Biochemist: An isoleucine on one of the target's helices lies where both helices of our 63-residue minibinder reach it. The target is the ADP-ribosylation factor GTPase-activating protein AGD12-like from rosids, possibly just one domain of it.

The target sequence is: MNNRAMELGRPGSGKRRLKDLLLLKDNRFCADCRAADPKWASANIGVFICLKCCGVHRSLGSHISKVLSVTLDEWNDDEIDAMIEVGGNSSANAIYEAYIPEGYSKPGPDATHEQRSKFIRLEMIK

The starting binder is: IIRRAFMRVLNALRNSAGASGAEKEELRHQKRVIARLLRWFIANSDGADREEGERMLRELEAA

Modelled complex:
């Protein structure tokens, strides 16, 4: 699966490498709420997220979650390589979300900002 | 996020003696991902947070 990603990682076009990453099945849904077609990312965590979850990630500060737009920001090779090494949203969630404390649940695509904030702050800070 | 993922992966690495080759390979992948996240955290932290990140990375790499 990822041999093509390493090869594509050398042509020097970050936009094309990101497009290819978003075609992967795992990245077609937000890592936090599974909303379709995420266009944002947390580059330090290595996940793709939707606009609504991105807003919560931004509120945490860039020292916790470095939010980039897939379409509007320039991505350097290190950021793209980090996304590739994580291996997609499902792989990231298996690493980061193996335990969800009692009383918390993963938000859905239509969750309120408060529901998203409760889960994402728990995940990212606690 | 970092502490929870670190503790889970560290415990899994410590308990991996009977794991299959594929399971060990997956754990090595998870170890690399957590190590990268810790290095990012260390680079973006100071004081006690930085010292704790450095301790966690040392423990992870030793496992």
């Amino acid at each position: 699966m990822n041999n093509r990603a390493m090869e594509l990682g050398r042509p020097g076009s970050g936009k094309r490498r990101l497009k290819d990453l978003l075609l992967l099945k795992d990245n077609r849904f937000c890592a936090d709420c599974r909303a379709a077609d995420p266009k944002w990312a947390s580059a330090n965590i290595g996940v793709f997220i939707c606009l609504k979850c991105c807003g919560v990630h931004r509120s945490l500060g860039s020292h916790i979650s470095k939010v980039l737009s897939v379409t509007l920001d320039e991505w350097n090779d290190d950021e793209i390589d980090a996304m590739i090494e994580v291996g997609g949203n499902s792989s990231a969630n298996a690493i980061y979300e193996a335990y969800i404390p009692e009383g918390y649940s993963k938000p859905g695509p239509d969750a309120t900002h408060e529901q998203r904030s409760k889960f994402i702050r728990l995940e990212m800070i606690k | 996020i970092i502490r929870r993922a670190f503790m889970r992966v560290l415990n899994a690495l410590r308990n991996s003696a009977g794991a299959s080759g594929a399971e060990k390979e997956e754990l090595r992948h998870q170890k690399r991902v957590i190590a990268r996240l810790l290095r990012w955290f260390i680079a973006n932290s100071d004081g006690a947070d930085r010292e704790e990140g450095e301790r966690m990375l040392r423990e992870l790499e030793a496992a």

How do they fit together?

Structural biologist: Every structure and binding outcome here is a computed prediction rather than a measurement. That isoleucine is target I95, touched by binder R8 from helix 1 and by Q30 and V33 from helix 2. Binder H29, R32 and R36 gather around target E85, while binder L37 and W40 reach the target's loops. Each variant is made from the best design so far, the incumbent, and its mutations are kept only if it scores above that design.

Biochemist: What does R36E do in helix 2?

Structural biologist: Computed binding goes down. R36 rests against target A82 and forms a salt bridge with E85, whereas the glutamate variant cannot be placed reliably. Putting a negative charge beside target E85 probably turns attraction into repulsion.

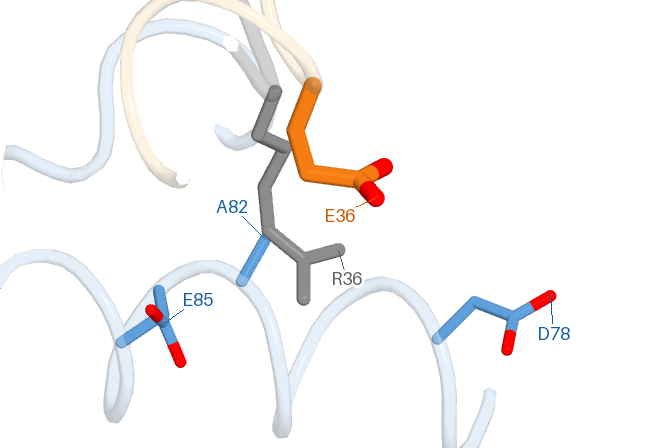
R36E near target D78, A82 and E85, with the old side chain gray, the new one orange and target residues blue. The close-ups each come from a single predicted structure, whose polar contacts are dashed; the text goes by what most predictions agree on, which may be fewer bonds.

Biochemist: And R4Y, in helix 1?

Structural biologist: It scores about level with the incumbent. R4 hydrogen-bonds to the backbone of target L122, E123 and K126, while tyrosine only grazes K126. Binder I1 loses some packing, but binder W40 and N44 gain contacts with target K66 and H63, which may compensate.

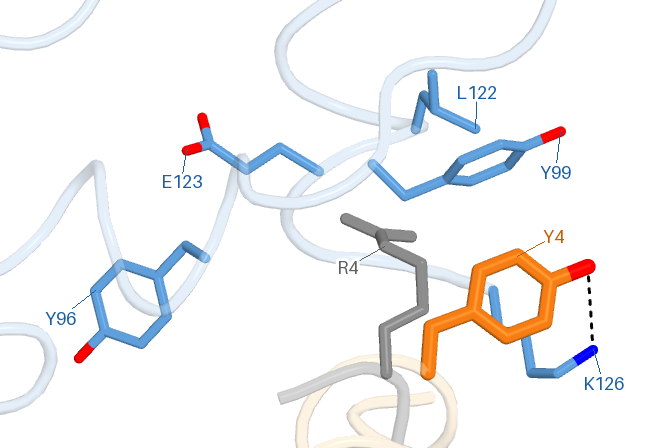
R4Y with target Y96, Y99, L122, E123 and K126.

Biochemist: How does R36M fare?

Structural biologist: Computed binding is essentially unchanged. Methionine gives up the salt bridge but lies against both target A82 and E85. A long, flexible side chain apparently serves here even without a charge.

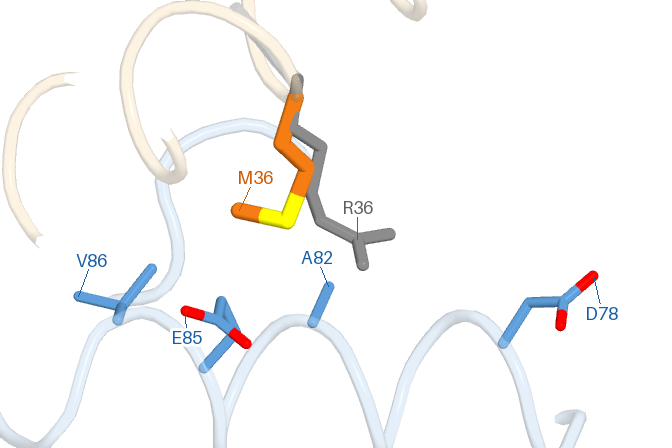
R36M beside target D78, A82, E85 and V86.

Biochemist: What about I34L in helix 2?

Structural biologist: It is a comparable predicted binder. Isoleucine only brushes target I95 and Y96, and leucine brushes just I95, so this conservative swap alters little at the interface.

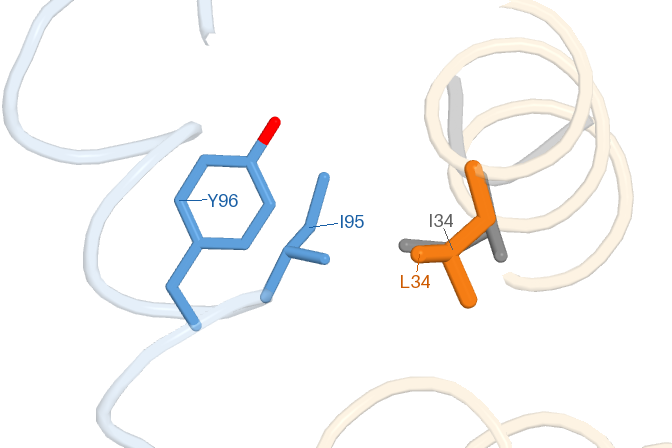
I34L near target I95 and Y96.

Biochemist: Suppose A5M in helix 1 comes together with I34Y.

Structural biologist: The pair scores about the same as the incumbent. Where alanine skims target I95 and Y96, methionine settles against Y96 and Y99. Binder Y34 finds no lasting contact, and binder R8 gains target Y99 while losing A98 and its hydrogen bond to I95. The mutations could be neutral individually or could cancel.

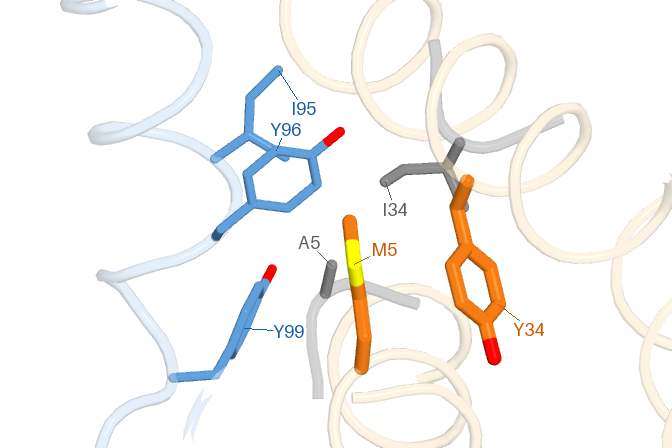
A5M and I34Y with target I95, Y96 and Y99.

Biochemist: What happens with R36W?

Structural biologist: It is a poorer predicted binder. Arginine's contacts with target A82 and E85 give way to an uncertain binding arrangement. Since methionine is tolerated, lost charge alone is an unlikely cause; the bulky, rigid ring may not fit.

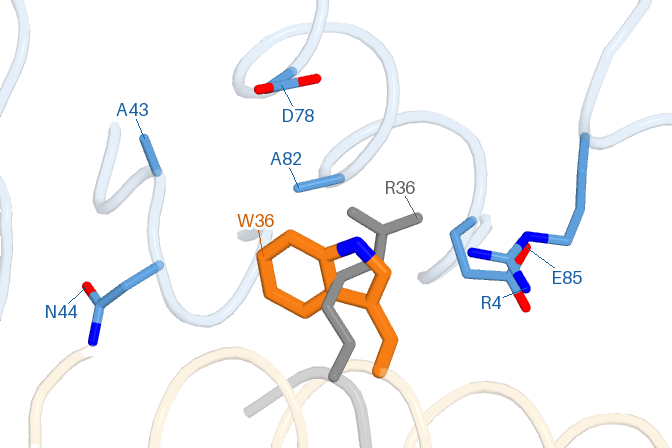
R36W among target residues including N44, D78, A82 and E85.

Biochemist: And R4N?

Structural biologist: Computed binding holds steady. The shorter asparagine loses arginine's hydrogen bonds to the target backbone and hardly reaches K126. Small adjustments elsewhere, including a hydrogen bond from binder W40 to the backbone of target S62, may offset that.

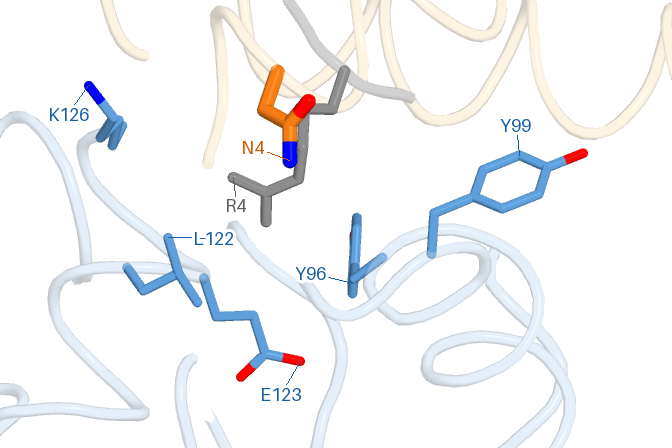
R4N near target Y96, Y99, L122, E123 and K126.

Biochemist: What does A5I do?

Structural biologist: It roughly ties with the incumbent. Like methionine, isoleucine replaces alanine's light touch with packing against target Y96 and Y99. Binder R8 again loses its hydrogen bond to target I95 and its contact with A98, so extra bulk may simply trade one interaction for another.

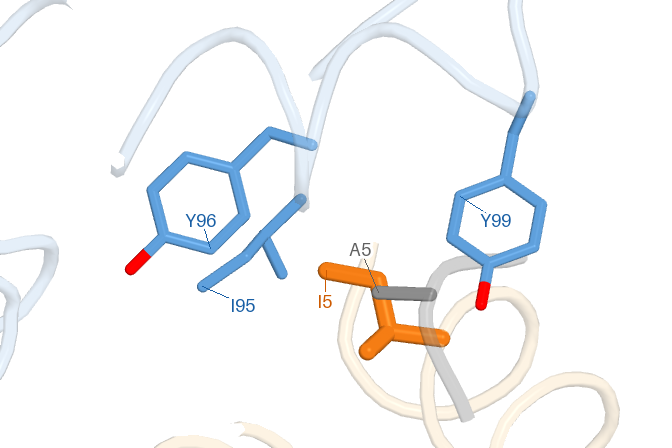
A5I beside target I95, Y96 and Y99.

Biochemist: How about R8I, a turn further along helix 1?

Structural biologist: There is no real change in computed binding. Arginine lies against target I95 and A98 and hydrogen-bonds to the I95 backbone. Isoleucine contacts target Y99 instead, and binder A5 closes onto target Y96, apparently an even exchange.

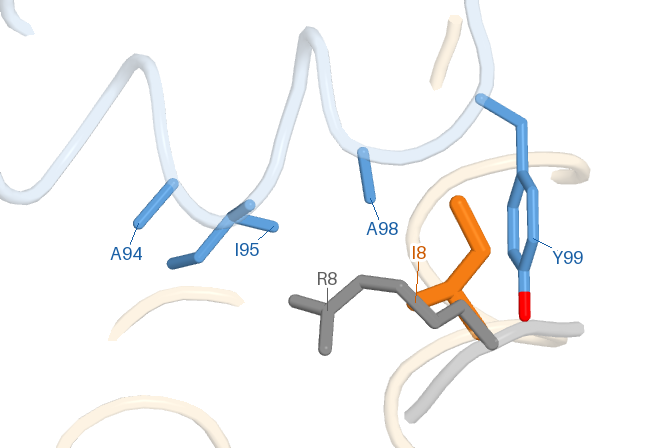
R8I with target A94, I95, A98 and Y99.

Biochemist: And Q30M in helix 2?

Structural biologist: It scores on a par with the incumbent. Both side chains lean on target I95, and binder R8 loses its hydrogen bond to that residue. A more hydrophobic side chain here brings no evident net benefit.

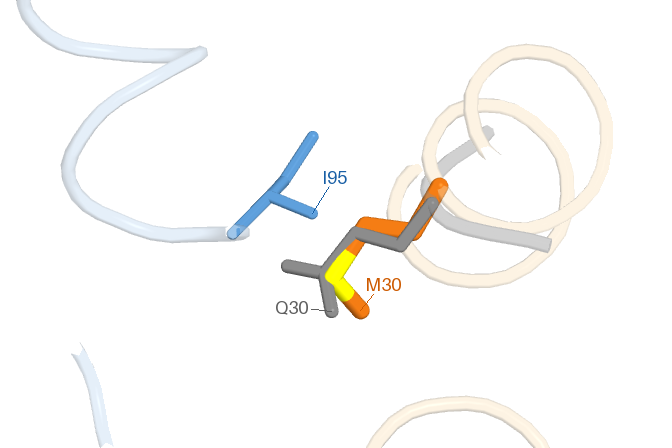
Q30M next to target I95.

Biochemist: What follows from H29P, next door?

Structural biologist: Computed binding goes down. Histidine hydrogen-bonds to the backbone of target E85, and with proline the binder has no dependable placement. Proline cannot donate that bond and tends to disrupt helices, so either effect could be responsible.

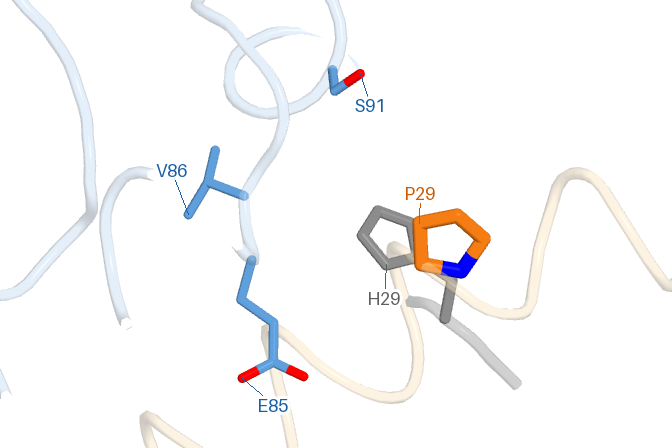
H29P near target E85, V86 and S91.

Biochemist: What about R4G?

Structural biologist: It is about as good a predicted binder as the incumbent. The side chain is gone, but glycine's backbone hydrogen-bonds to that of target K126, and binder W40 gains contacts with target S62 and K66. Arginine's hydrogen bonds look dispensable in this design.

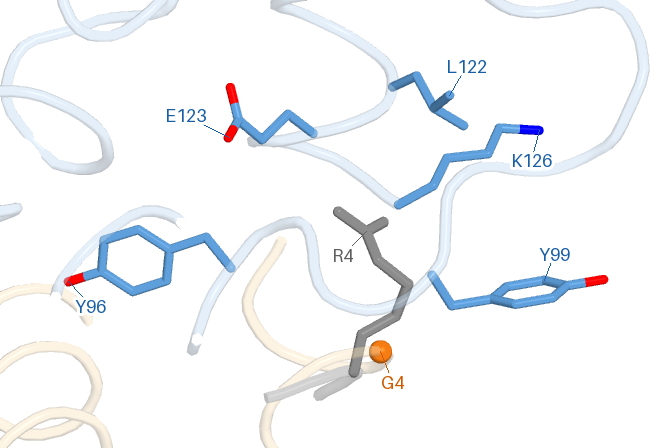
R4G with target Y96, Y99, L122, E123 and K126.

Biochemist: How does H29Q compare?

Structural biologist: Computed binding stays about where it is. Glutamine preserves histidine's hydrogen bond to the backbone of target E85 and adds one to V86. Taken with proline, this suggests that a helix-compatible donor is sufficient.

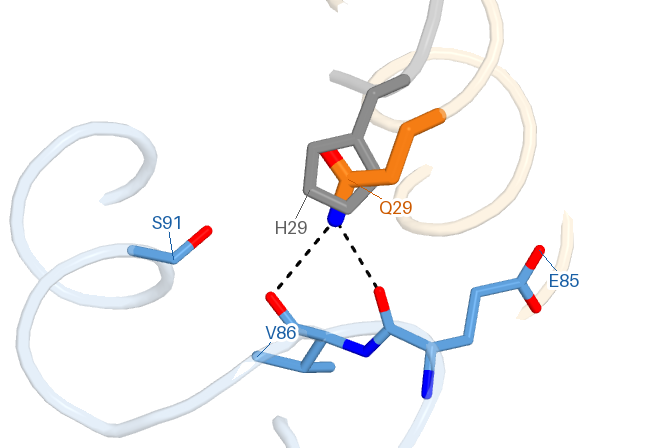
H29Q beside target E85, V86 and S91.

Biochemist: And R32K in the same helix?

Structural biologist: It scores much the same. Arginine lies along target E85 and forms a salt bridge, whereas lysine makes only glancing contact. That particular bridge seems to matter little, at least while a positive charge stays nearby.

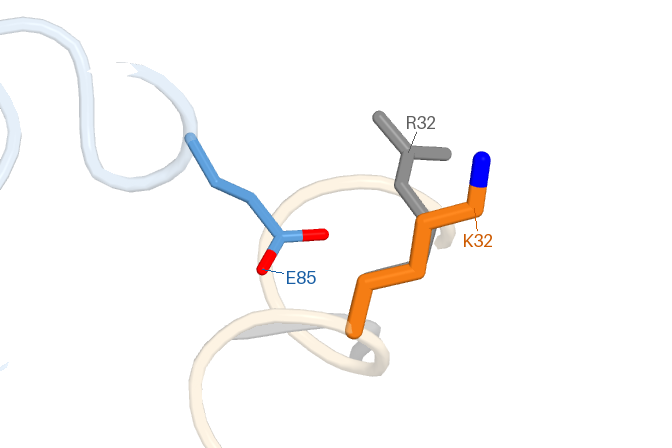
R32K next to target E85.

Biochemist: What does R8F do?

Structural biologist: Computed binding goes up sharply, and this variant becomes the incumbent. Phenylalanine gives up arginine's hydrogen bond but keeps the packing against target I95 and A98 and extends it to Y99. Binder R4 and N11 also engage target Y99, and binder A5 meets target Y96. Isoleucine at position 8 reaches only Y99, so the advantage probably comes from a broad ring covering the whole hydrophobic patch.

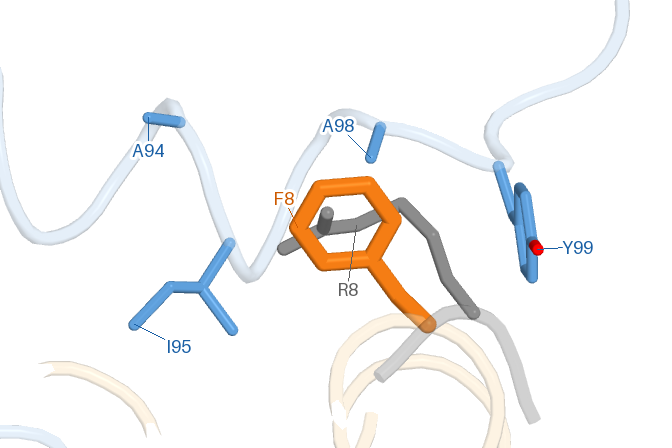
R8F with target A94, I95, A98 and Y99.

Biochemist: What about I1M in the N-terminal loop, together with W40Y in helix 2?

Structural biologist: The variant scores above the R8F incumbent, and both mutations are kept. Binder I1 contacts target I45, Y96, E123 and M124, with a backbone hydrogen bond to M124; methionine only skims I64, M124 and I125. Binder Y40 retains tryptophan's contacts with target N44 and H63, adding K66 and a hydrogen bond to the S62 backbone. Binder L37 also gains packing against target N44 and Y96. Helix 2 may sit better against the loops, but neither mutation can be credited separately.

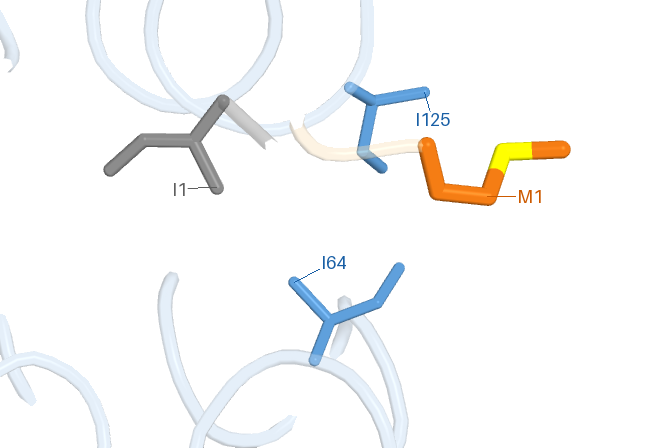
I1M near target I64 and I125, with the old binder laid onto the new pose.

Biochemist: How does R36I fare in that background?

Structural biologist: It is a far poorer predicted binder. In this incumbent R36 touches target A82 without the salt bridge, and isoleucine touches both A82 and E85, so local contacts do not explain the drop. Binder L37, however, loses target N44 and Y96. Unlike methionine, isoleucine branches close to the backbone, which might shift how the helix sits.

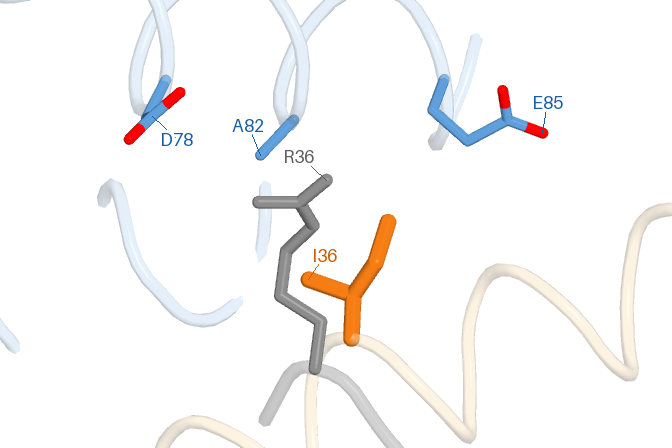
R36I beside target D78, A82 and E85.

Biochemist: And R4W?

Structural biologist: It scores below the incumbent. R4 now rests on target Y99 and P101 and hydrogen-bonds to the backbone of Y99 and K126. Tryptophan spreads over target Y99, I100, P101, L122 and E123, but those bonds vanish, as does the one from binder N11 to target Y99. Other replacements are tolerated in the starting design, so the cost may lie in disturbing the newer arrangement around Y99.

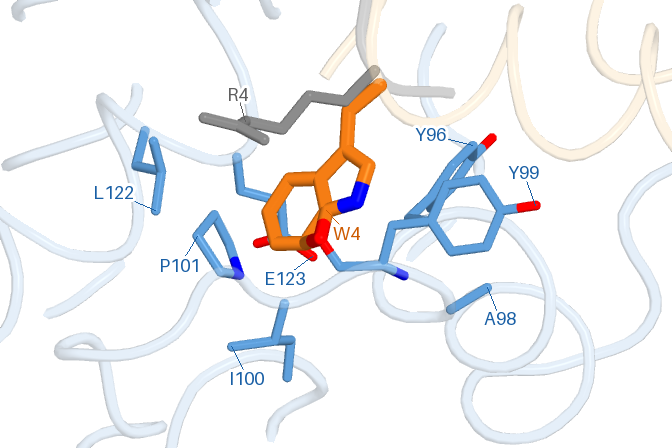
R4W among target residues including Y99, I100, P101, L122 and E123.

Biochemist: What happens with L37Y in helix 2?

Structural biologist: Computed binding goes up, making this the incumbent. Leucine contacts target N44, I45 and Y96. Tyrosine keeps N44 and I45, trades Y96 for M124, and hydrogen-bonds to the backbone of target I64. Binder I2 also settles against target Y96 and M124. A ring with a polar tip plausibly suits a spot where hydrophobic side chains border an accessible loop backbone.

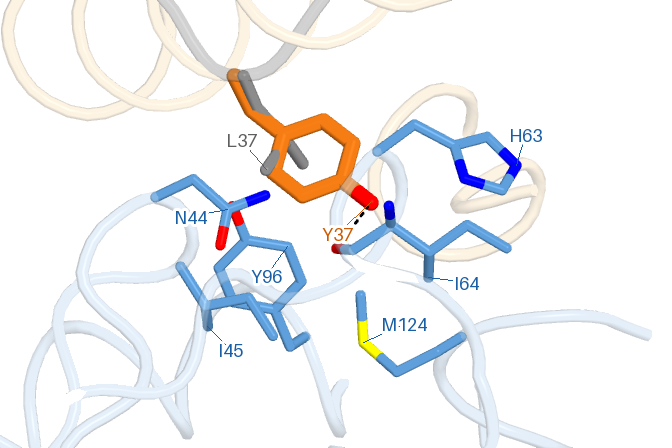
L37Y with target N44, I45, H63, I64, Y96 and M124.

Biochemist: Which design comes out best overall?

Structural biologist: The one carrying I1M, R8F, L37Y and W40Y. It is a far better predicted binder than the start, with a confidently modelled interface.

Its sequence is: MIRRAFMFVLNALRNSAGASGAEKEELRHQKRVIARYLRYFIANSDGADREEGERMLRELEAA

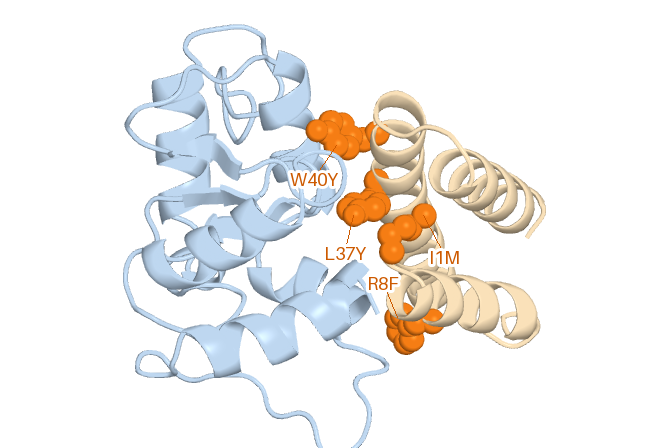
The whole final complex, with the target pale blue, the binder pale orange and side chains that differ from the start as orange spheres.

Biochemist: So what does this target want from a binder?

Structural biologist: The predictions favor aromatic rings in specific places. The clearest is phenylalanine at binder position 8, across target I95, A98 and Y99. Tyrosine at 37 combines packing against target N44, I45 and M124 with a hydrogen bond to loop backbone. Tyrosine at 40 does something similar near target S62 and H63, though its benefit is seen only together with I1M.

Around target A82 and E85, they favor a hydrogen-bond donor at binder position 29, either histidine or glutamine, and a long, flexible side chain at 36, either arginine or methionine. Binder positions 5, 30, 32 and 34 accept the replacements tried without gain. The predictions argue against proline at 29, against glutamate, tryptophan or isoleucine at 36, and against tryptophan at 4 once arginine there is engaged with target Y99.